A phenylalanine, set among acidic side chains on a helix near the C-terminus, marks this site on an acyl carrier protein from Actinomycetota. The binder is a nanobody, numbered sequentially along its chain, as is the target. All structures and effects on binding here are computed estimates, and none has been tested experimentally.

Target: MSDINLTDSTTVLATLTEVIEEIAGPRSVAITREAAFDADLGLDSLTMVEIIVVAEERFDIKIPDSAFAEMTTVGEAVDFITESVKAAKASA

Starting nanobody: QVQLQESGGGLVQAGGSLRLSCAVSGSISNIVYTGWYRQAPGKQREFVASILSSGSTNYRDSVKGRFTISRDNAKNTVYLQMNSLKPEDTAVYYCNALKYVPDAPGGWDDYWGQGTQVTVSS

Co-folded model of the target and the binder:
């Protein structure tokens, strides 16, 4: 069974993309690092809360509520999640 | 457990430069995020810049191109280089760090320094 490397940002992006589409459905634009959650992907604040909850489960981490409140793009979230997963593994 | 000490503030004329330092000490493993915030009198504290453990950076739009955040891992110090300063940059600047702590409520500890004053005269 292949291990998914959640400390790799490309894998984190792919996984977060799956979560976004699972919660909000397919987007009309590609989900890339540069894509803005609100302006490009059309995600409102309630939907973002749902995405955070599912992401915490999928990545097996806790995400501070403020982390996504100040982030504009998918890439900013991917970078924070990647470093959080690394920190969680180092603490285990 | 984590101590943050800001330094480098002062009085500078518009167009000038300052470099702020945030010295990080104590139990510093698993600090994922270090950031700079500022608060002017009568205003809410606002985000300025941040740097992740990966080296990835983020900036408030009004400071992009003028401010640079960086980290020296050997000295456990985060810097904010502030160029082309404007009177509207006048504020107390605070250093902030987020540490992943699996045993803490919510899984994170949030640390703040006491701040350093930056005053930009016109």
């Amino acid at each position: 069974m292949s291990d998914i490397n959640l400390t790799d940002s490309t894998t984190v992006l792919a996984t977060l993309t799956e979560v976004i589409e699972e919660i909000a459905g397919p987007r009309s634009v590609a989900i890339t690092r540069e894509a803005a959650f609100d302006a490009d992907l059309g995600l409102d604040s309630l939907t973002m809360v749902e995405i955070i909850v599912v992401a915490e489960e999928r990545f097996d981490i806790k995400i501070p509520d403020s982390a996504f409140a100040e982030m504009t793009t998918v890439g900013e979230a991917v970078d924070f999640i990647t470093e959080s997963v690394k920190a969680a593994k180092a603490s285990a | 457990q984590v101590q943050l000490q800001e330094s480098g503030g002062g009085l500078v004329q518009a167009g000038g430069s300052l470099r702020l330092s945030c010295a990080v000490s104590g139990s510093i493993s698993n600090i994922v995020y270090t950031g700079w915030y500022r608060q002017a009198p009568g205003k809410q504290r606002e985000f300025v810049a941040s740097i992740l453990s990966s080296g990835s950076t983020n900036y408030r739009d009004s400071v992009k191109g003028r401010f640079t955040i960086s980290r020296d891992n050997a000295k456990n110090t985060v810097y904010l280089q502030m160029n082309s300063l404007k009177p509207e940059d006048t504020a107390v600047y605070y250093c902030n760090a987020l540490k992943y702590v699996p045993d803490a409520p919510g899984g994170w500890d949030d640390y703040w320094g006491q701040g350093t004053q930056v005053t930009v005269s016109s």

In the starting model, the binder's Tyr33, Leu52 and Trp108 gather around that phenylalanine, the target's Phe80. Mutations are always in the binder, and each variant is built on and compared with the current lead, initially the starting nanobody.

S53E/N58Y changes CDR2, where Ser53 hydrogen-bonds to the target's Glu83 and Asn58 rests against its Glu76. Under this variant, interaction with the target is predicted to be disfavoured. No reliable binding geometry emerges. A glutamate facing Glu83 would plausibly be repelled, though the tyrosine may also contribute.

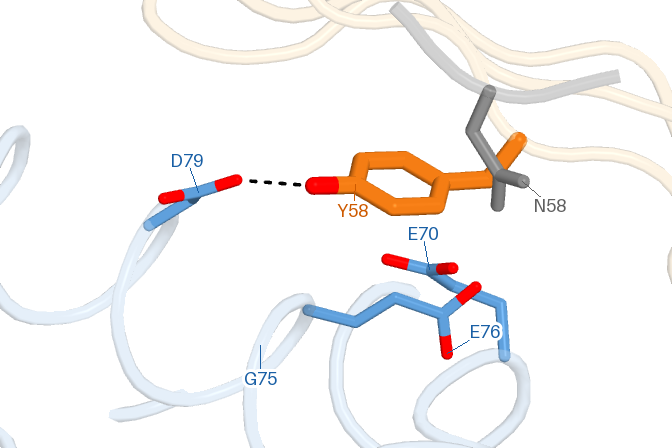
N58Y near target Glu70, Glu76 and Asp79, with the old side chain gray, the new one orange and target residues blue. Each close-up shows one of several predicted models, with close polar atoms joined by dashes; only those that persist from model to model count as bonds in the text.

V32F replaces a CDR1 valine that lies against the target's Glu83. The predicted outcome is a loss of binding. The model cannot place the nanobody with certainty, perhaps because the ring needs more room than the helix leaves.

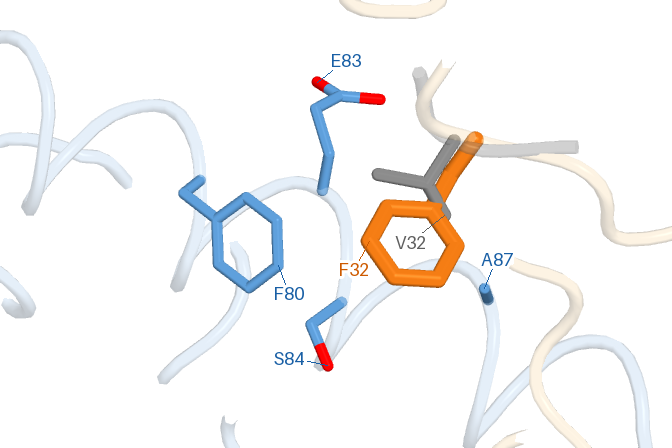
V32F beside target Phe80, Glu83, Ser84 and Ala87.

N30R/N58K replaces Asn30 in CDR1, which hydrogen-bonds to the target's Ser91, and Asn58, which touches its Glu76. I'd call this a big winner for predicted binding, and it becomes the current lead. Arg30 lies along the target's Ala87 and Ala92 and hydrogen-bonds to the Ala90 backbone. Lys58 forms a salt bridge with Glu76 and hydrogen bonds to Thr72 and the Glu70 backbone, while the binder's Pro102 leaves Ser91. Long, positive side chains probably suit this acidic target, but this variant cannot divide the credit.

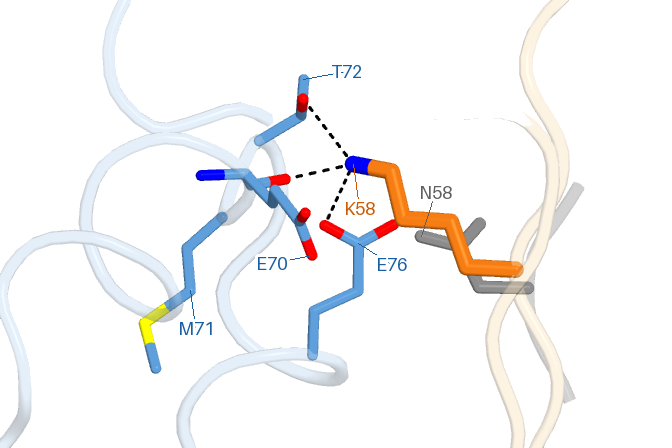
N58K among target Glu70, Thr72 and Glu76.

R30S/G106R removes the arginine from the target's Ala87, Ala90 and Ala92, and replaces a CDR3 glycine that grazes its Lys62. Introduced into the current lead, the pair is a large setback for predicted binding. Ser30 only skims Ala87 and Ser91, Arg106 gains no firm contact, and Pro102 returns to Ser91. Serine is probably too short for the arginine's job, and Arg106 may be unwelcome near a lysine.

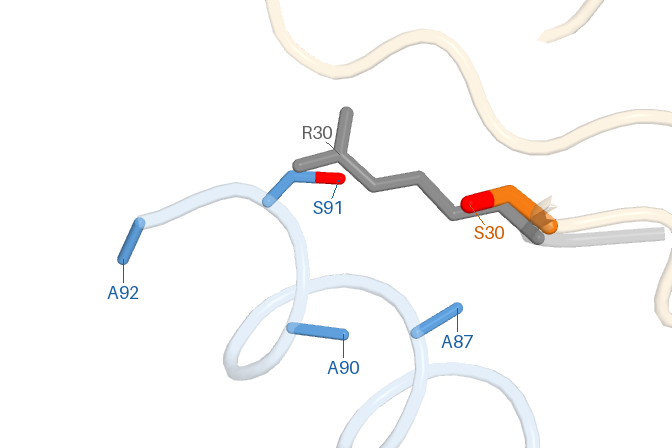
R30S near target Ala87, Ala90, Ser91 and Ala92.

R30F/G106M puts hydrophobic residues at those same positions, facing the target's tail and Lys62. Under this variant, the modelled interaction is strongly disfavoured. Phe30 covers the target's Ala87, Ala90 and Ser91, while Met106 stays peripheral. The binder's Tyr33, Leu98 and Pro102 pick up contacts, but its Ser54 loses a backbone hydrogen bond to Glu83. Extra packing apparently cannot make up for the lost hydrogen bonds or the lost glycine.

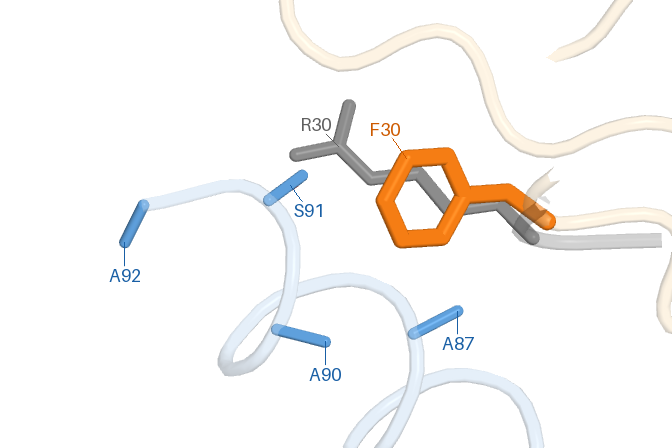
R30F near target Ala87, Ala90, Ser91 and Ala92.

V32L lengthens the valine, which in the current lead touches the target's Phe80 as well as Glu83. The outcome is a large predicted loss of binding. No dependable arrangement of the complex appears, suggesting that even one more carbon fits poorly here.

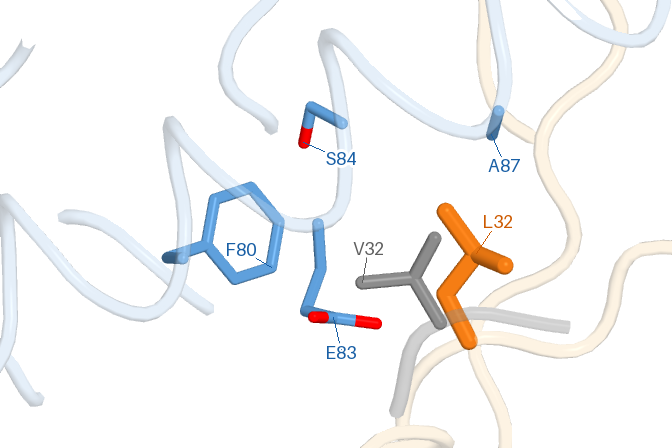
V32L beside target Phe80, Glu83, Ser84 and Ala87.

Y100M replaces a CDR3 tyrosine resting on the target's Ala87 and Ala88. I'd call it a winner for predicted binding, and it joins the current lead. Met100 keeps both alanines and also reaches Ser84. A flexible, nonpolar chain probably follows these small helix residues more closely than a rigid ring.

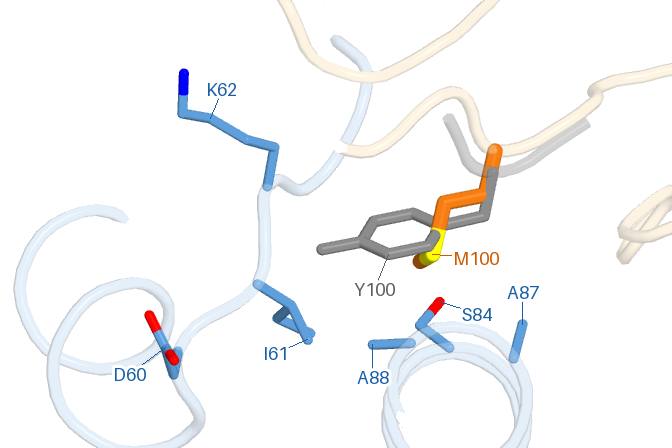
Y100M near target Lys62, Ser84, Ala87 and Ala88.

R30L/G107P changes Arg30, now bonded to the target's Ala90 backbone and touching Ala92, and Gly107, which brushes its Lys62. In this binder, the pair is expected to be a severe setback for binding. The docking is uncertain. Leucine cannot supply the arginine's hydrogen bond, and proline may distort CDR3, so either could be responsible.

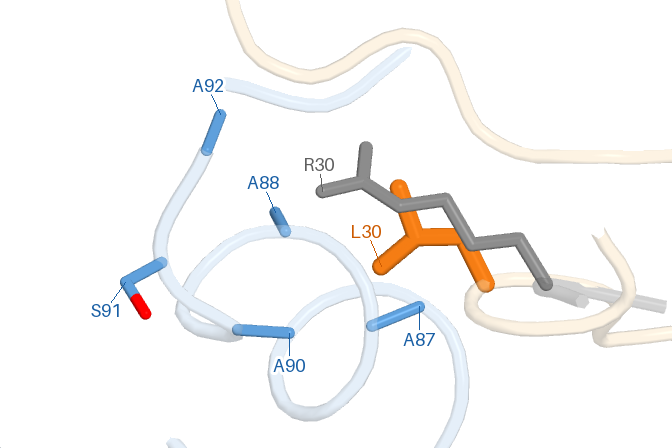
R30L near target Ala87, Ala90, Ser91 and Ala92.

S53D/S56N alters the CDR2 serines that bond to the target's Glu83 and lie against its Asp79, respectively. Under this variant, interaction is predicted to be strongly disfavoured. Asn56 gains a hydrogen bond to Asp79, but Asp53 brings a negative charge close to Glu83. Trading a hydrogen bond for repulsion likely outweighs the gain.

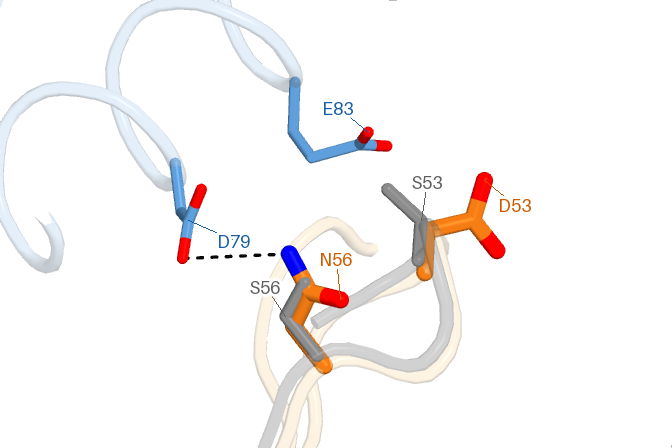
S53D/S56N opposite target Asp79 and Glu83.

V32K puts a positive charge where valine meets the target's Phe80 and Glu83. The computed outcome is a large loss of binding. The model offers no trustworthy placement despite the nearby acid. Phenylalanine, leucine and lysine are all larger than valine and lack its beta branch, so shape seems to matter more here than charge.

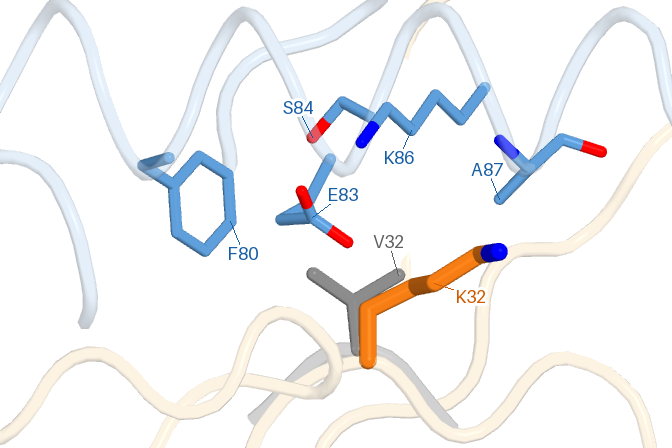
V32K, laid onto the earlier design's pose, near target Phe80, Glu83 and Lys86.

R30I changes only the arginine that meets the target's Ala90 backbone and Ala92. I'd call it a heavy loser for predicted binding. Ile30 touches just Ala87. With no other mutation involved, this shows that Arg30 matters in the model, probably through its reach and hydrogen bonding.

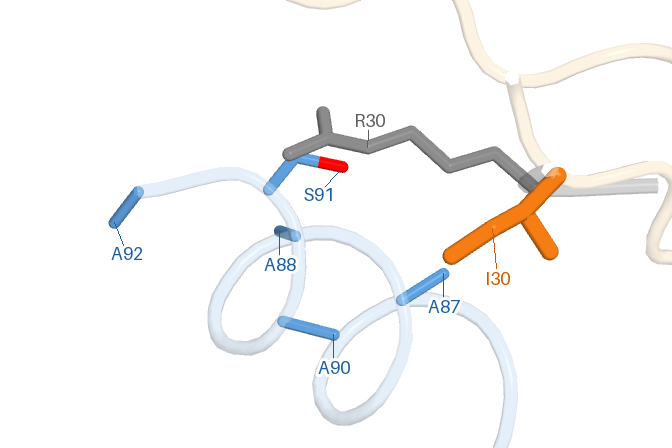
R30I near target Ala87, Ala90 and Ala92.

R30Y/W108L replaces that arginine along with Trp108 in CDR3, which bonds to the target's Lys62 backbone and contacts Lys62, Pro64, Phe80 and Ser84. Introduced together, they are a major setback for modelled binding. No well-defined complex results. Leucine lacks the indole's breadth and hydrogen-bond donor, but losing Arg30 could be enough by itself.

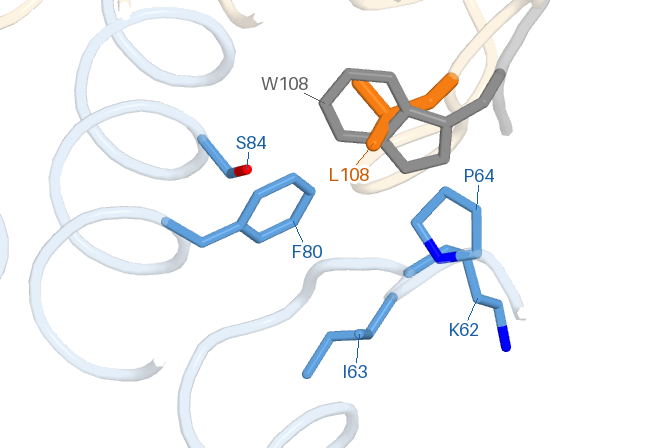
W108L among target Lys62, Pro64, Phe80 and Ser84.

L98Y/G106Y enlarges CDR3 residues that make only glancing contact, Leu98 with the target's Pro64, Ser66 and Ala67, and Gly106 with its Lys62. Under this variant, predicted interaction is strongly disfavoured. Tyr98 meets Pro64 and hydrogen-bonds to Ser66, while Tyr106 touches Ala88 and bonds backbone to backbone with Lys62. Arg30, however, loses its bond to Ala90. The rings may shift the binder, though the contacts do not fully explain so large a loss.

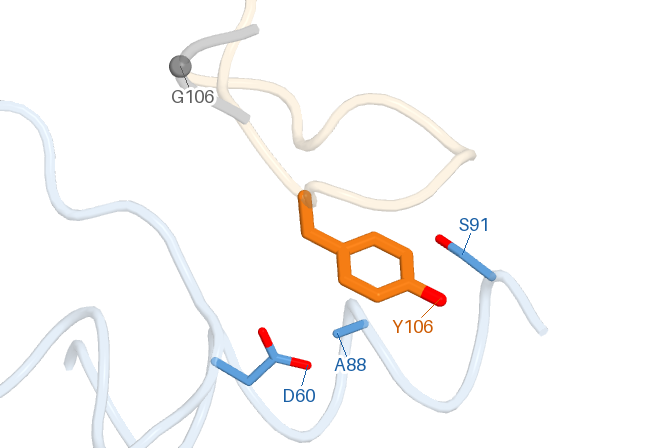
G106Y, with the old binder laid onto the new pose, near target Asp60, Ala88 and Ser91.

S53Q swaps the serine bonded to the target's Glu83 for a longer, neutral residue. The expected outcome is a loss of binding. Gln53 hardly reaches Glu83 and makes no hydrogen bond. Avoiding negative charge is apparently not enough, and a short hydroxyl seems to fit this spot best.

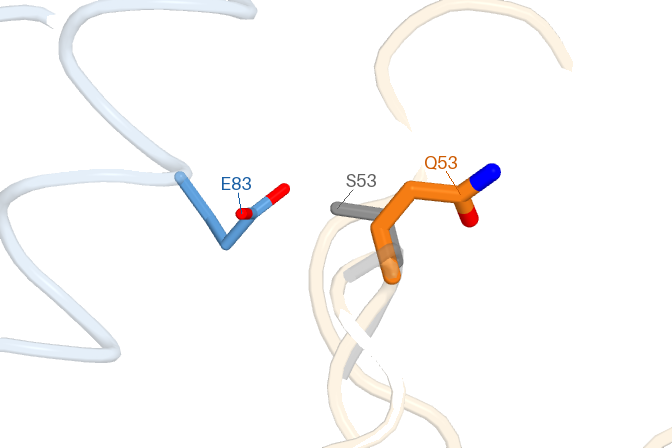
S53Q beside target Glu83.

R30S/M100P shortens both Arg30, at the target's Ala90 and Ala92, and Met100, across its Ser84, Ala87 and Ala88. I'd call this a decided loser, with a large drop in predicted binding. Ser30 has no lasting contact, and Pro100 keeps only Ala87. Together they probably loosen the hold on the end of the helix.

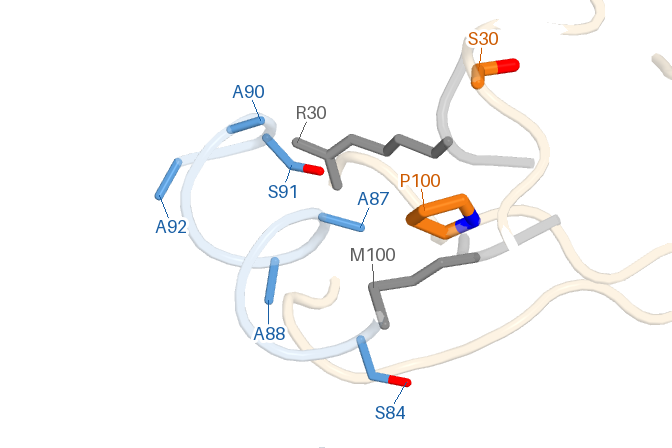
R30S/M100P near target Ser84, Ala87, Ala88, Ala90 and Ala92.

K58N restores the original asparagine in place of the lysine that pairs with the target's Glu76 and bonds to its Glu70 backbone. In the current lead, this is a setback for predicted binding. Asn58 still touches Glu76 but makes neither link, and Arg30 gives up its Ala90 bond while gaining contact with Ser91. Lys58 therefore contributes in its own right, likely through both charge and length.

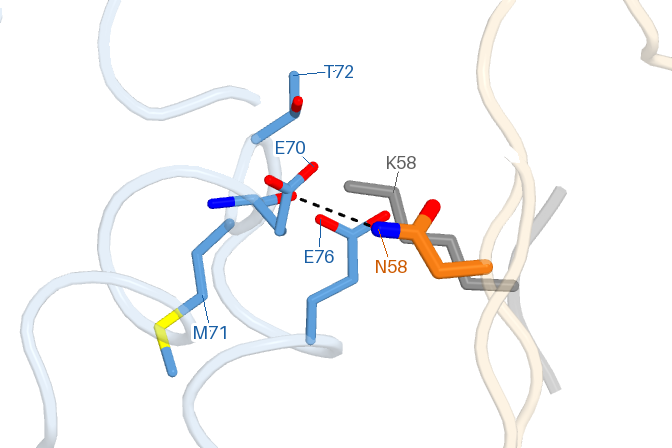
K58N among target Glu70, Thr72 and Glu76.

D103G/G107D moves an acid along CDR3, from Asp103, which has no persistent target contact, to Gly107, which skims the target's Lys62. Under this variant, interaction is predicted to be favoured, and it becomes the current lead. Asp107 lies against Lys62, and Gly103 just reaches Asp60. The binder's Pro105 now meets Ile61 and Lys62, and its Gly106 bonds backbone to backbone with Asp60. The loop seems to settle closer, perhaps through added flexibility and better charge placement, although neither mutation is tested alone.

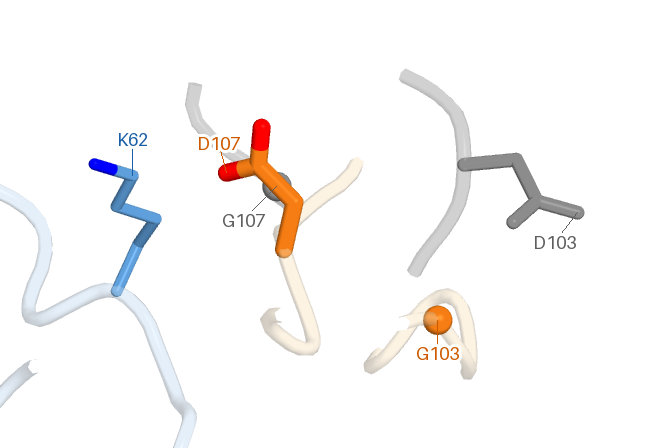
D103G/G107D near target Lys62.

The best design overall carries N30R/N58K/Y100M/D103G/G107D. It is predicted to bind far better than the starting nanobody, and its interface is modelled with confidence.

Its sequence: QVQLQESGGGLVQAGGSLRLSCAVSGSISRIVYTGWYRQAPGKQREFVASILSSGSTKYRDSVKGRFTISRDNAKNTVYLQMNSLKPEDTAVYYCNALKMVPGAPGDWDDYWGQGTQVTVSS

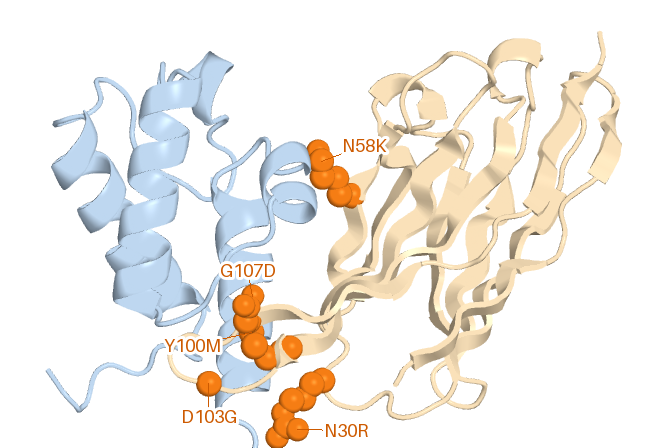
The whole final complex, with the target pale blue, the binder pale orange and side chains that differ from the start as orange spheres.

Against this target, the predictions favour long, positive side chains at the edges of the site: Arg30 bonding to the target's Ala87 and Ala90 backbone, and Lys58 pairing with its Glu76. At the centre, they favour a compact Val32 and a short, hydrogen-bonding Ser53 against Glu83, while the binder's Tyr33, Leu52 and Trp108 cover Phe80 in the best model. In CDR3, flexible Met100 suits the target's Ser84, Ala87 and Ala88, and a loop with Gly103, Gly106 and Asp107 suits its Asp60 to Lys62 stretch.

The predictions argue against enlarging binder position 32, putting an acid or a longer chain at 53, and trading Arg30 for a short or hydrophobic residue. Bulk at 106, proline at 100 or 107 and leucine at 108 also call for caution, though each appears only alongside another mutation. Added contacts offer no guarantee when existing hydrogen bonds are lost.